Swapping residues in a minibinder against a bacterial putative universal stress protein

Target, a putative universal stress protein from bacteria: MKVLVAVDGSECSSHAVDALLERLWAKGTEFMVLSVNEPIYYEYAVPTSSAYVEQLNEARLEFKNYLSKLVIGVAGKIKEKLGIDAETRVAEGSIAESIVDEAESWNADLIVMGSHGRKGLQKFILGSVAEKVATHAPCSVEIVKTKQHETK

Starting binder: QSKKLTPISEPRTAEFEDPESGNTVTITAQRYRDDDGEEWWRLLFVKDGNIPAELLNEGAEWLVNQ

Co-folded model of the target and the binder:
């Protein structure tokens, strides 16, 4: 069984990881921990200064480094709790499309993710990324959501 | 920081059909409580083809409110 774990450092994604760590998995199960570095768009802007462009590139590199540490940390938890060496990846592109594309290319059997990311509205069952992934994924999707955001 | 998650409900399962395509989704929902006393839904979506996002959301919402 091949399990793709999509994380972004949000509370929902952290609880999705906690939930998977408490389960029994079939022998030979493989994990990949994925995060997505969504680009900061300047594609339709005329460059105005090299200093501004350098600052944008530095911010993108720092965020990519954050995401790299995030996926390595989650893989460490999987190793500690389940004894499995998970693959790690930071993809570039739109978040939902990158998750679906990685699930397709890796032949994932299951995607595990939080219902809401770092900036999602909490009043809906599914955040926009989770909705798009569940709609377009080539496999089963497990989503974790806090009940407290539902009871208003 | 791994938290212990305890199931606090039986799983609820229902199947929903898209009338346009005939494709189905089976949604399973279960409640959990963590070590801090916060309660969580775990939702599993198993589909046999493309399912409209409206059906996924409405089906999940209906199921958690049973």
């Amino acid at each position: 069984m091949k399990v793709l774990v999509a994380v972004d450092g949000s509370e929902c994604s952290s609880h999705a990881v906690d939930a998977l760590l408490e389960r029994l998995w079939a022998k030979g199960t493989e994990f990949m921990v994925l995060s997505v570095n969504e680009p900061i768009y300047y594609e339709y802007a005329v460059p105005t200064s090299s200093a501004y462009v350098e600052q944008l590139n530095e911010a993108r590199l720092e965020f990519k480094n954050y995401l790299s540490k995030l996926v390595i940390g989650v893989a460490g938890k999987i190793k500690e709790k389940l004894g499995i060496d998970a693959e790690t990846r930071v993809a570039e592109g739109s978040i939902a499309e990158s998750i679906v594309d990685e699930a397709e290319s890796w032949n994932a059997d299951l995607i595990v993710m939080g219902s809401h990311g770092r900036k999602g509205l909490q009043k809906f069952i599914l955040g926009s990324v989770a909705e798009k992934v569940a709609t377009h994924a080539p496999c089963s999707v497990e989503i974790v959501k806090t009940k407290q955001h539902e009871t208003k | 920081q791994s938290k212990k998650l305890t199931p606090i409900s039986e799983p609820r399962t229902a199947e929903f059909e898209d009338p346009e395509s005939g494709n189905t989704v089976t949604i399973t929902a279960q409640r959990y409580r963590d070590d801090d006393g916060e309660e969580w839904w775990r939702l599993l979506f198993v589909k046999d083809g493309n399912i409209p996002a409206e059906l996924l959301n409405e089906g999940a919402e209906w199921l958690v409110n049973q």

All structures and changes in binding described here are computed predictions, not measurements.

1. Lys3 to Arg. This binder loop residue only grazes the target's His15, Asp18 and Glu22. The variant ranks about level with the starting design, which remains the current lead. Arg lies against His15 and Asp18 and hydrogen bonds with both, but polar contacts from a loop may gain little over contact with water.

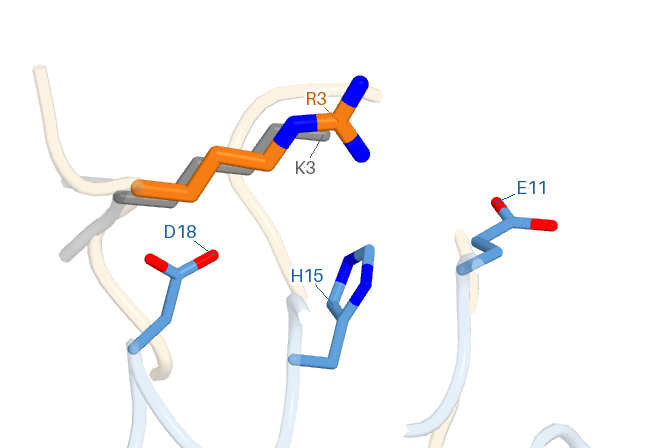
Binder Lys3 to Arg near target Glu11, His15 and Asp18, with the old side chain gray, the new one orange and target residues blue. Only one of the repeated predictions is pictured each time, with dashes for its possible hydrogen bonds; the discussion ignores those that don't recur across predictions.

2. Leu56 to Ile. In the binder's helix, Leu56 rests against target Ala134 and Thr135. The swap is predicted to be helpful, and this variant becomes the current lead. Ile keeps only the Ala134 contact, while the binder's neighboring Asn57 now nestles against target Glu131. The differently branched side chain may let the two helices settle together more comfortably.

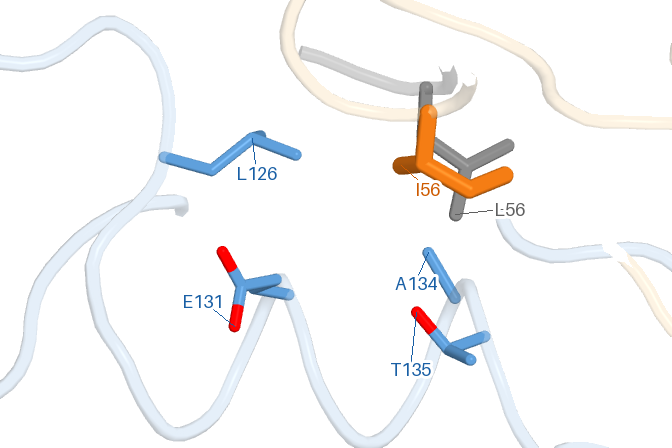
Binder Leu56 to Ile, with target Leu126, Glu131, Ala134 and Thr135.

3. Ala53 to Trp. Ala53, also in the binder's helix, sits against target Glu131. The variant ranks far lower and is dropped. Trp reaches Thr135 as well as Glu131, but its large ring probably crowds a spot where the helices approach closely. Touching more of the target need not mean fitting it better.

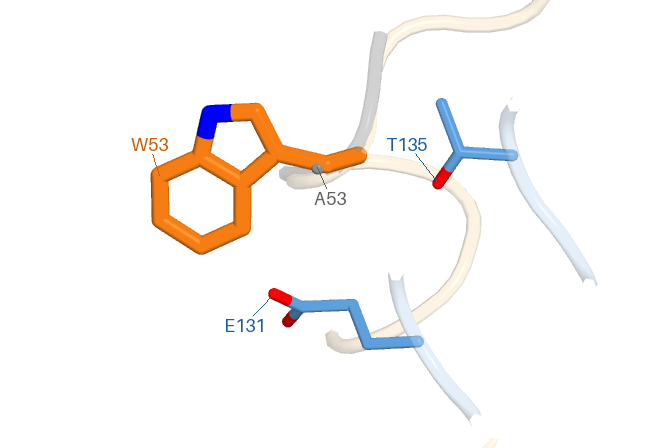
Binder Ala53 to Trp, with target Glu131 and Thr135.

4. Leu44 to Met. Leu44 lies on the binder's fourth strand, which pairs with a target strand, and leans on target Glu142. Predicted binding is worse, so Leu stays. Met keeps that contact and extends to target Leu110, yet its longer, more flexible chain may fill the space less snugly than leucine does.

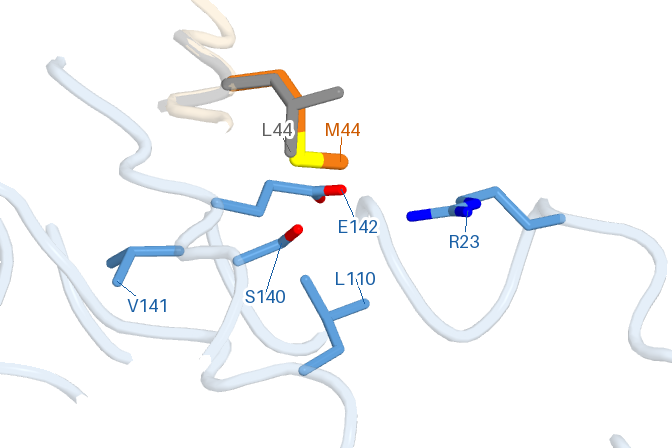
Binder Leu44 to Met, with target Arg23, Leu110, Ser140, Val141 and Glu142.

5. Ser2 to Pro. Near the binder's N-terminus, Ser2 brushes target Asp18 and Leu21. The swap is predicted to be harmless but brings no gain, and it is not kept. Pro makes a nonpolar contact with Leu21, perhaps too peripheral to matter.

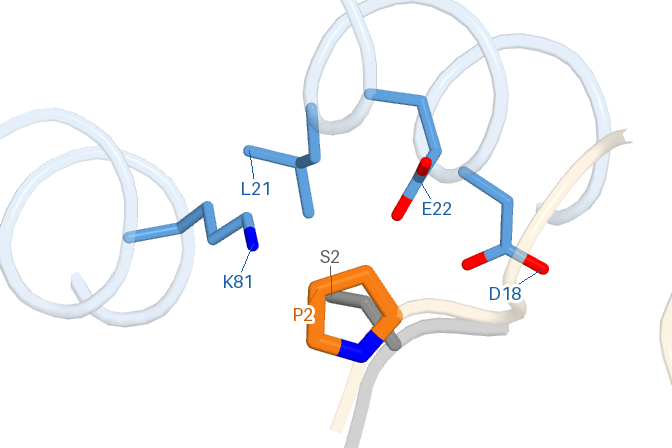
Binder Ser2 to Pro, with target Asp18, Leu21, Glu22 and Lys81.

6. Lys3 to Arg, now in the binder carrying Ile56. Lys3 again has only light contact with target His15, Asp18 and Glu22. The ranking hardly moves, and Lys stays. Arg hydrogen bonds to His15 and this time forms a salt bridge with Asp18, which suggests that even a well-matched charge pair is worth little here.

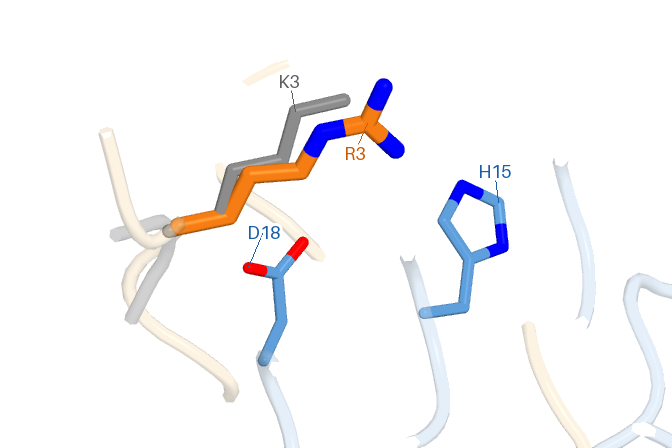
Binder Lys3 to Arg, with target His15 and Asp18.

7. Lys47 to Phe. From the binder's fourth strand, Lys47 hydrogen bonds to the backbone of target Ala134, Thr135 and Ala137. This variant is predicted to bind far worse and is discarded. Its modelled position is too uncertain to read new contacts from. The lysine's positive amino group likely caps the carbonyls exposed at the end of a target helix, which a phenyl ring cannot do.

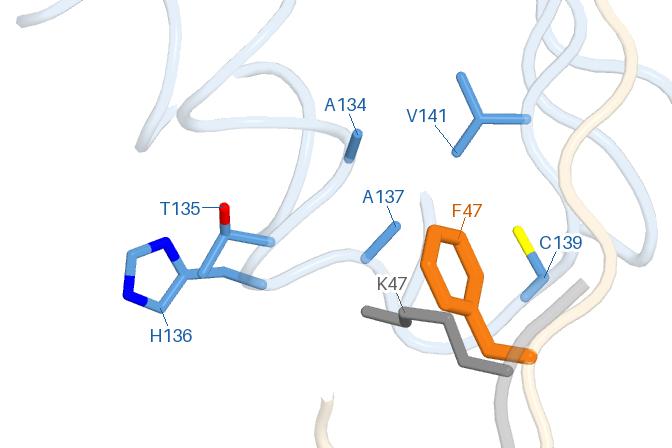
Binder Lys47 to Phe, with target Ala134, Thr135, His136, Ala137, Cys139 and Val141.

8. Trp40 to Arg. Trp40, earlier on the same binder strand, lies against target His15, Val144 and Thr146. The swap is predicted to be very harmful, so the current lead stands. Arg keeps His15 and gains a salt bridge with Asp18 but loses Val144 and Thr146, and binder Phe45 loses touch with target Leu126. A charge pair apparently cannot replace a broad ring spanning the target's helix and strand.

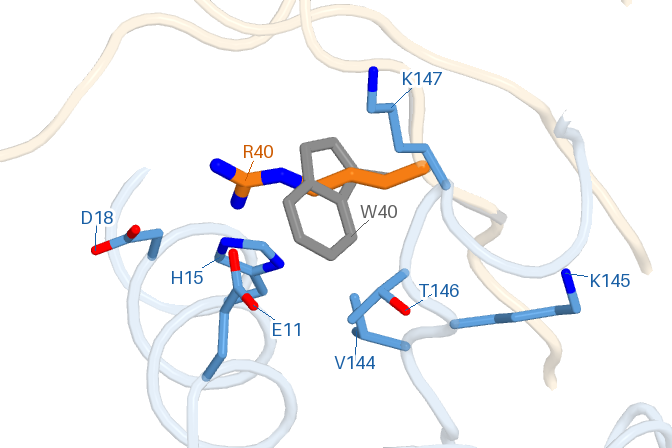
Binder Trp40 to Arg, with target Glu11, His15, Asp18, Val144, Lys145, Thr146 and Lys147.

9. Glu39 to Tyr. On the binder's fourth strand, Glu39 meets target Lys147 through a backbone hydrogen bond, side-chain packing and a salt bridge. Predicted binding is essentially unchanged, and Glu is retained. Tyr preserves only the backbone bond, so the strand pairing seems to count for more here than the side chain.

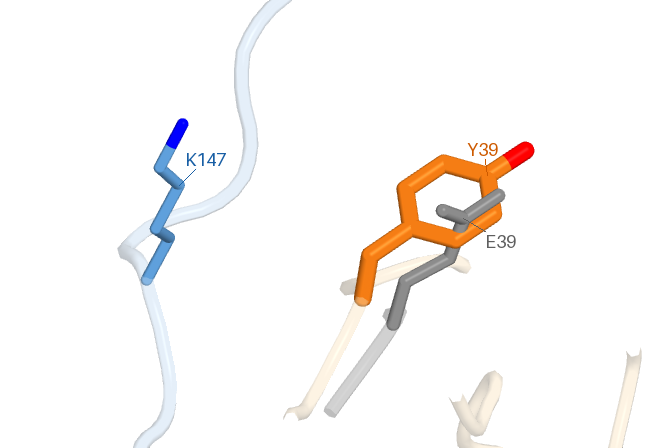
Binder Glu39 to Tyr, with target Lys147.

10. Glu61 to Ile. This residue of the binder's helix just skims target Ile125. The variant ranks lower and is set aside. Ile makes fuller contact with Ile125, so the contacts do not explain the loss. One possibility is that a beta-branched, nonpolar residue suits this part of the helix less well than glutamate.

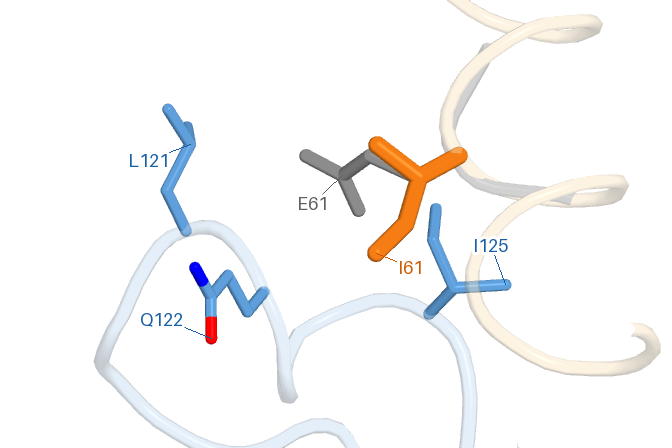
Binder Glu61 to Ile, with target Leu121, Gln122 and Ile125.

11. Trp40 to Lys. The binder's tryptophan covers target His15, Val144 and Thr146. With this swap the design ranks much lower, and Trp stays. Lys reaches His15 and Val144 but not Thr146, and binder Phe45 again parts from target Leu126. As with Arg, a slender charged chain seems a poor substitute for a flat aromatic face.

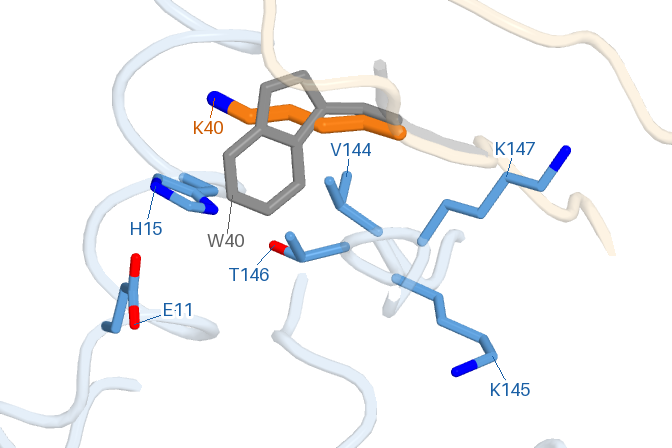
Binder Trp40 to Lys, with target Glu11, His15, Val144, Lys145, Thr146 and Lys147.

12. Ile51 to Val. In the loop before the binder's helix, Ile51 makes only glancing contact with target Thr135. The variant ranks higher and takes over as the current lead, carrying both Val51 and Ile56. Val touches Thr135 just as lightly, so the contacts offer no explanation. The smaller side chain might change how the binder's own loop sits.

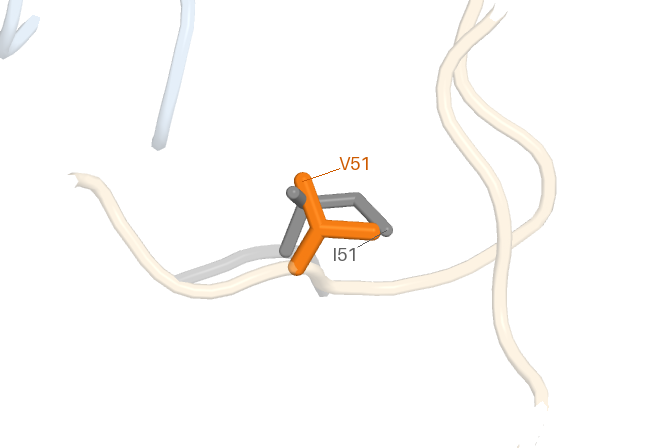
Binder Ile51 to Val, with no target residue close enough to be drawn.

13. Leu44 to Thr. The binder's leucine rests on target Glu142 along the paired strands. Predicted binding is far worse, and the swap is rejected. Thr hardly reaches Val141 and Glu142, and a new contact between binder Leu43 and target Ile125 does not make up the difference. Taken with the Met result, this suggests the site favors leucine's particular size and shape.

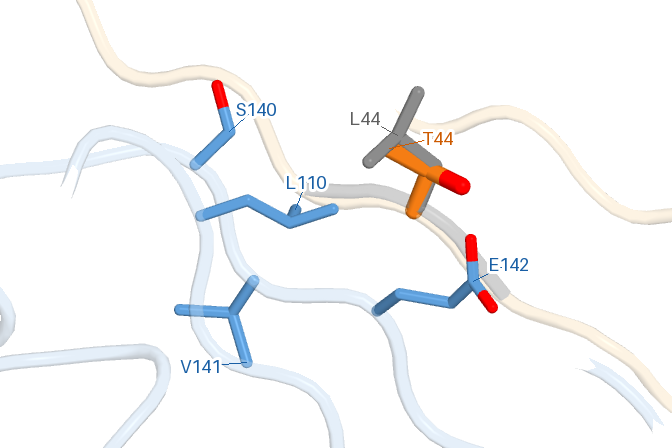
Binder Leu44 to Thr, with target Leu110, Ser140, Val141 and Glu142.

14. Lys47 to Leu. The binder's lysine donates hydrogen bonds to the backbone of target Ala134, Thr135 and Ala137. The variant ranks far below the current lead and goes no further. As with Phe, the model cannot place it reliably. Both replacements lack a side-chain donor, which points to the lost hydrogen bonds rather than ring bulk as the likely cause.

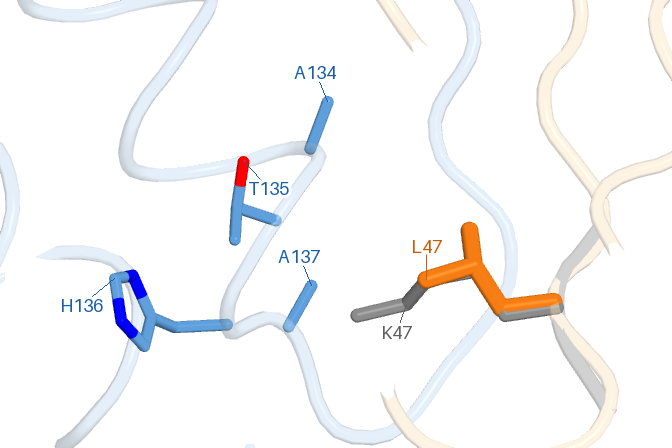
Binder Lys47 to Leu, with target Ala134, Thr135, His136 and Ala137.

15. Ser2 to Pro, now in the binder carrying Val51 and Ile56. Ser2 still only brushes target Asp18 and Leu21. The swap is predicted to be neutral and is not adopted. Pro again meets Leu21, and binder Glu38 no longer sits close to the like-charged target Glu11, but neither change appears to matter much.

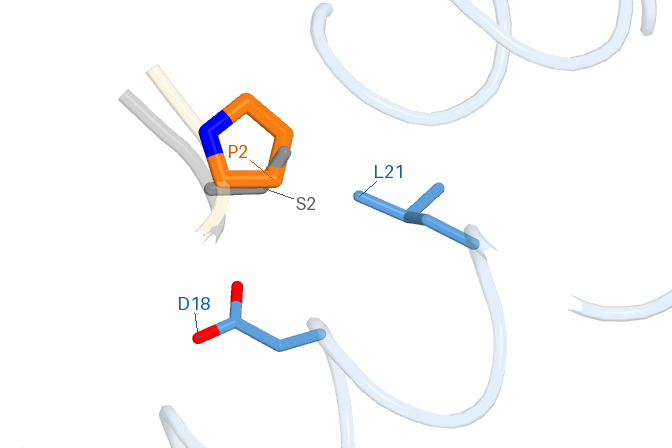
Binder Ser2 to Pro, with target Asp18 and Leu21.

16. Leu5 to Ser. On the binder's first strand, Leu5 lies against target Asp18 and Ala19. The variant ranks about the same, and the current lead keeps Leu. Ser gives up both contacts and merely grazes Glu22, while binder Lys3 loses a backbone hydrogen bond to Asp18. The binder's N-terminal stretch therefore seems to contribute little.

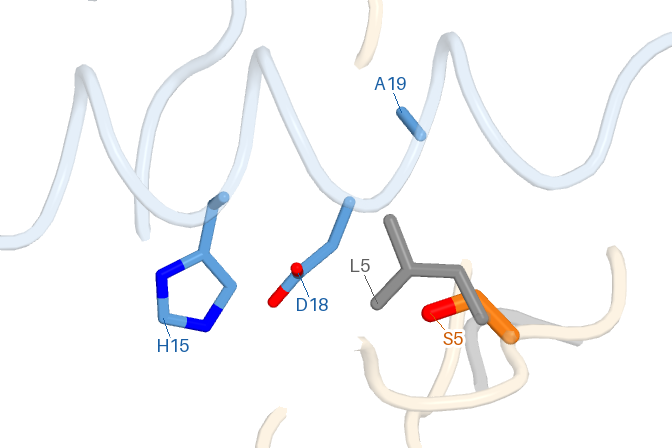
Binder Leu5 to Ser, with target His15, Asp18 and Ala19.

17. Trp40 to Phe. In the current lead, binder Trp40 touches target Cys12, His15, Val144, Lys145 and Thr146. The swap is predicted to be harmless, though no improvement, so Trp remains. Phe holds on to His15, Lys145 and Thr146 but not Cys12 or Val144, and binder Lys3 loses its backbone bond to target Asp18. Set beside Arg and Lys, this suggests that an aromatic ring is what matters, and that a smaller one suffices.

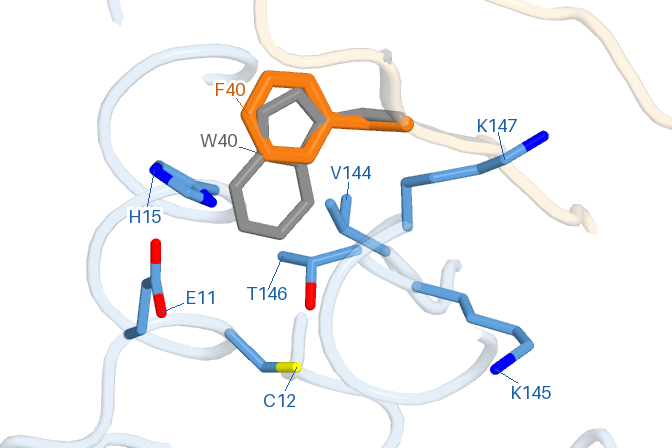
Binder Trp40 to Phe, with target Glu11, Cys12, His15, Val144, Lys145, Thr146 and Lys147.

The best design overall is variant 12, which differs from the start by Leu56 to Ile and Ile51 to Val. It ranks far higher than the starting binder, and its interface is predicted with confidence.

Final binder: QSKKLTPISEPRTAEFEDPESGNTVTITAQRYRDDDGEEWWRLLFVKDGNVPAELINEGAEWLVNQ

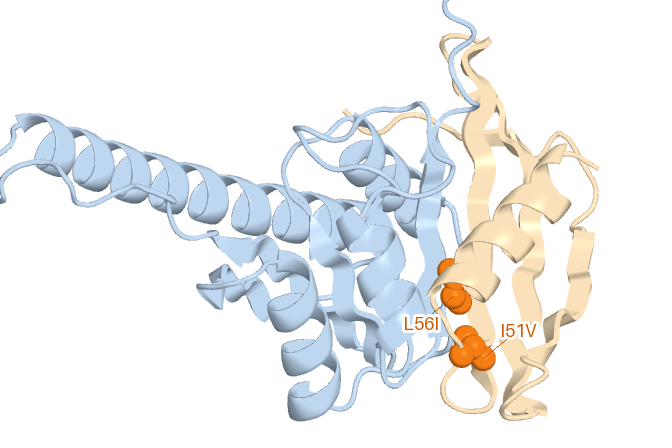
The final complex, with the target pale blue, the binder pale orange and the side chains that differ from the start as orange spheres.

The predictions favor a binder built around strand pairing, with the backbone of binder Glu39, Trp41, Leu43 and Phe45 hydrogen bonded to target Lys147, Lys145, Ile143 and Val141, respectively. Along that binder strand, they favor an aromatic ring at position 40 over target His15 and Thr146, leucine at 44 against Glu142, and lysine at 47 to bond with the backbone of Ala134, Thr135 and Ala137. In and beside the binder's helix, they favor a small residue at 53 facing Glu131, Ile at 56 against Ala134, and Val at 51, though the reason for that last preference is unclear.

In the binder, the predictions argue against a long positive side chain at 40, Met or Thr at 44, a nonpolar residue at 47, a bulky one at 53 and Ile at 61. Binder positions 2, 3, 5 and 39 tolerate the swaps tried, and adding a salt bridge or extra contact at the N-terminus brings no predicted gain.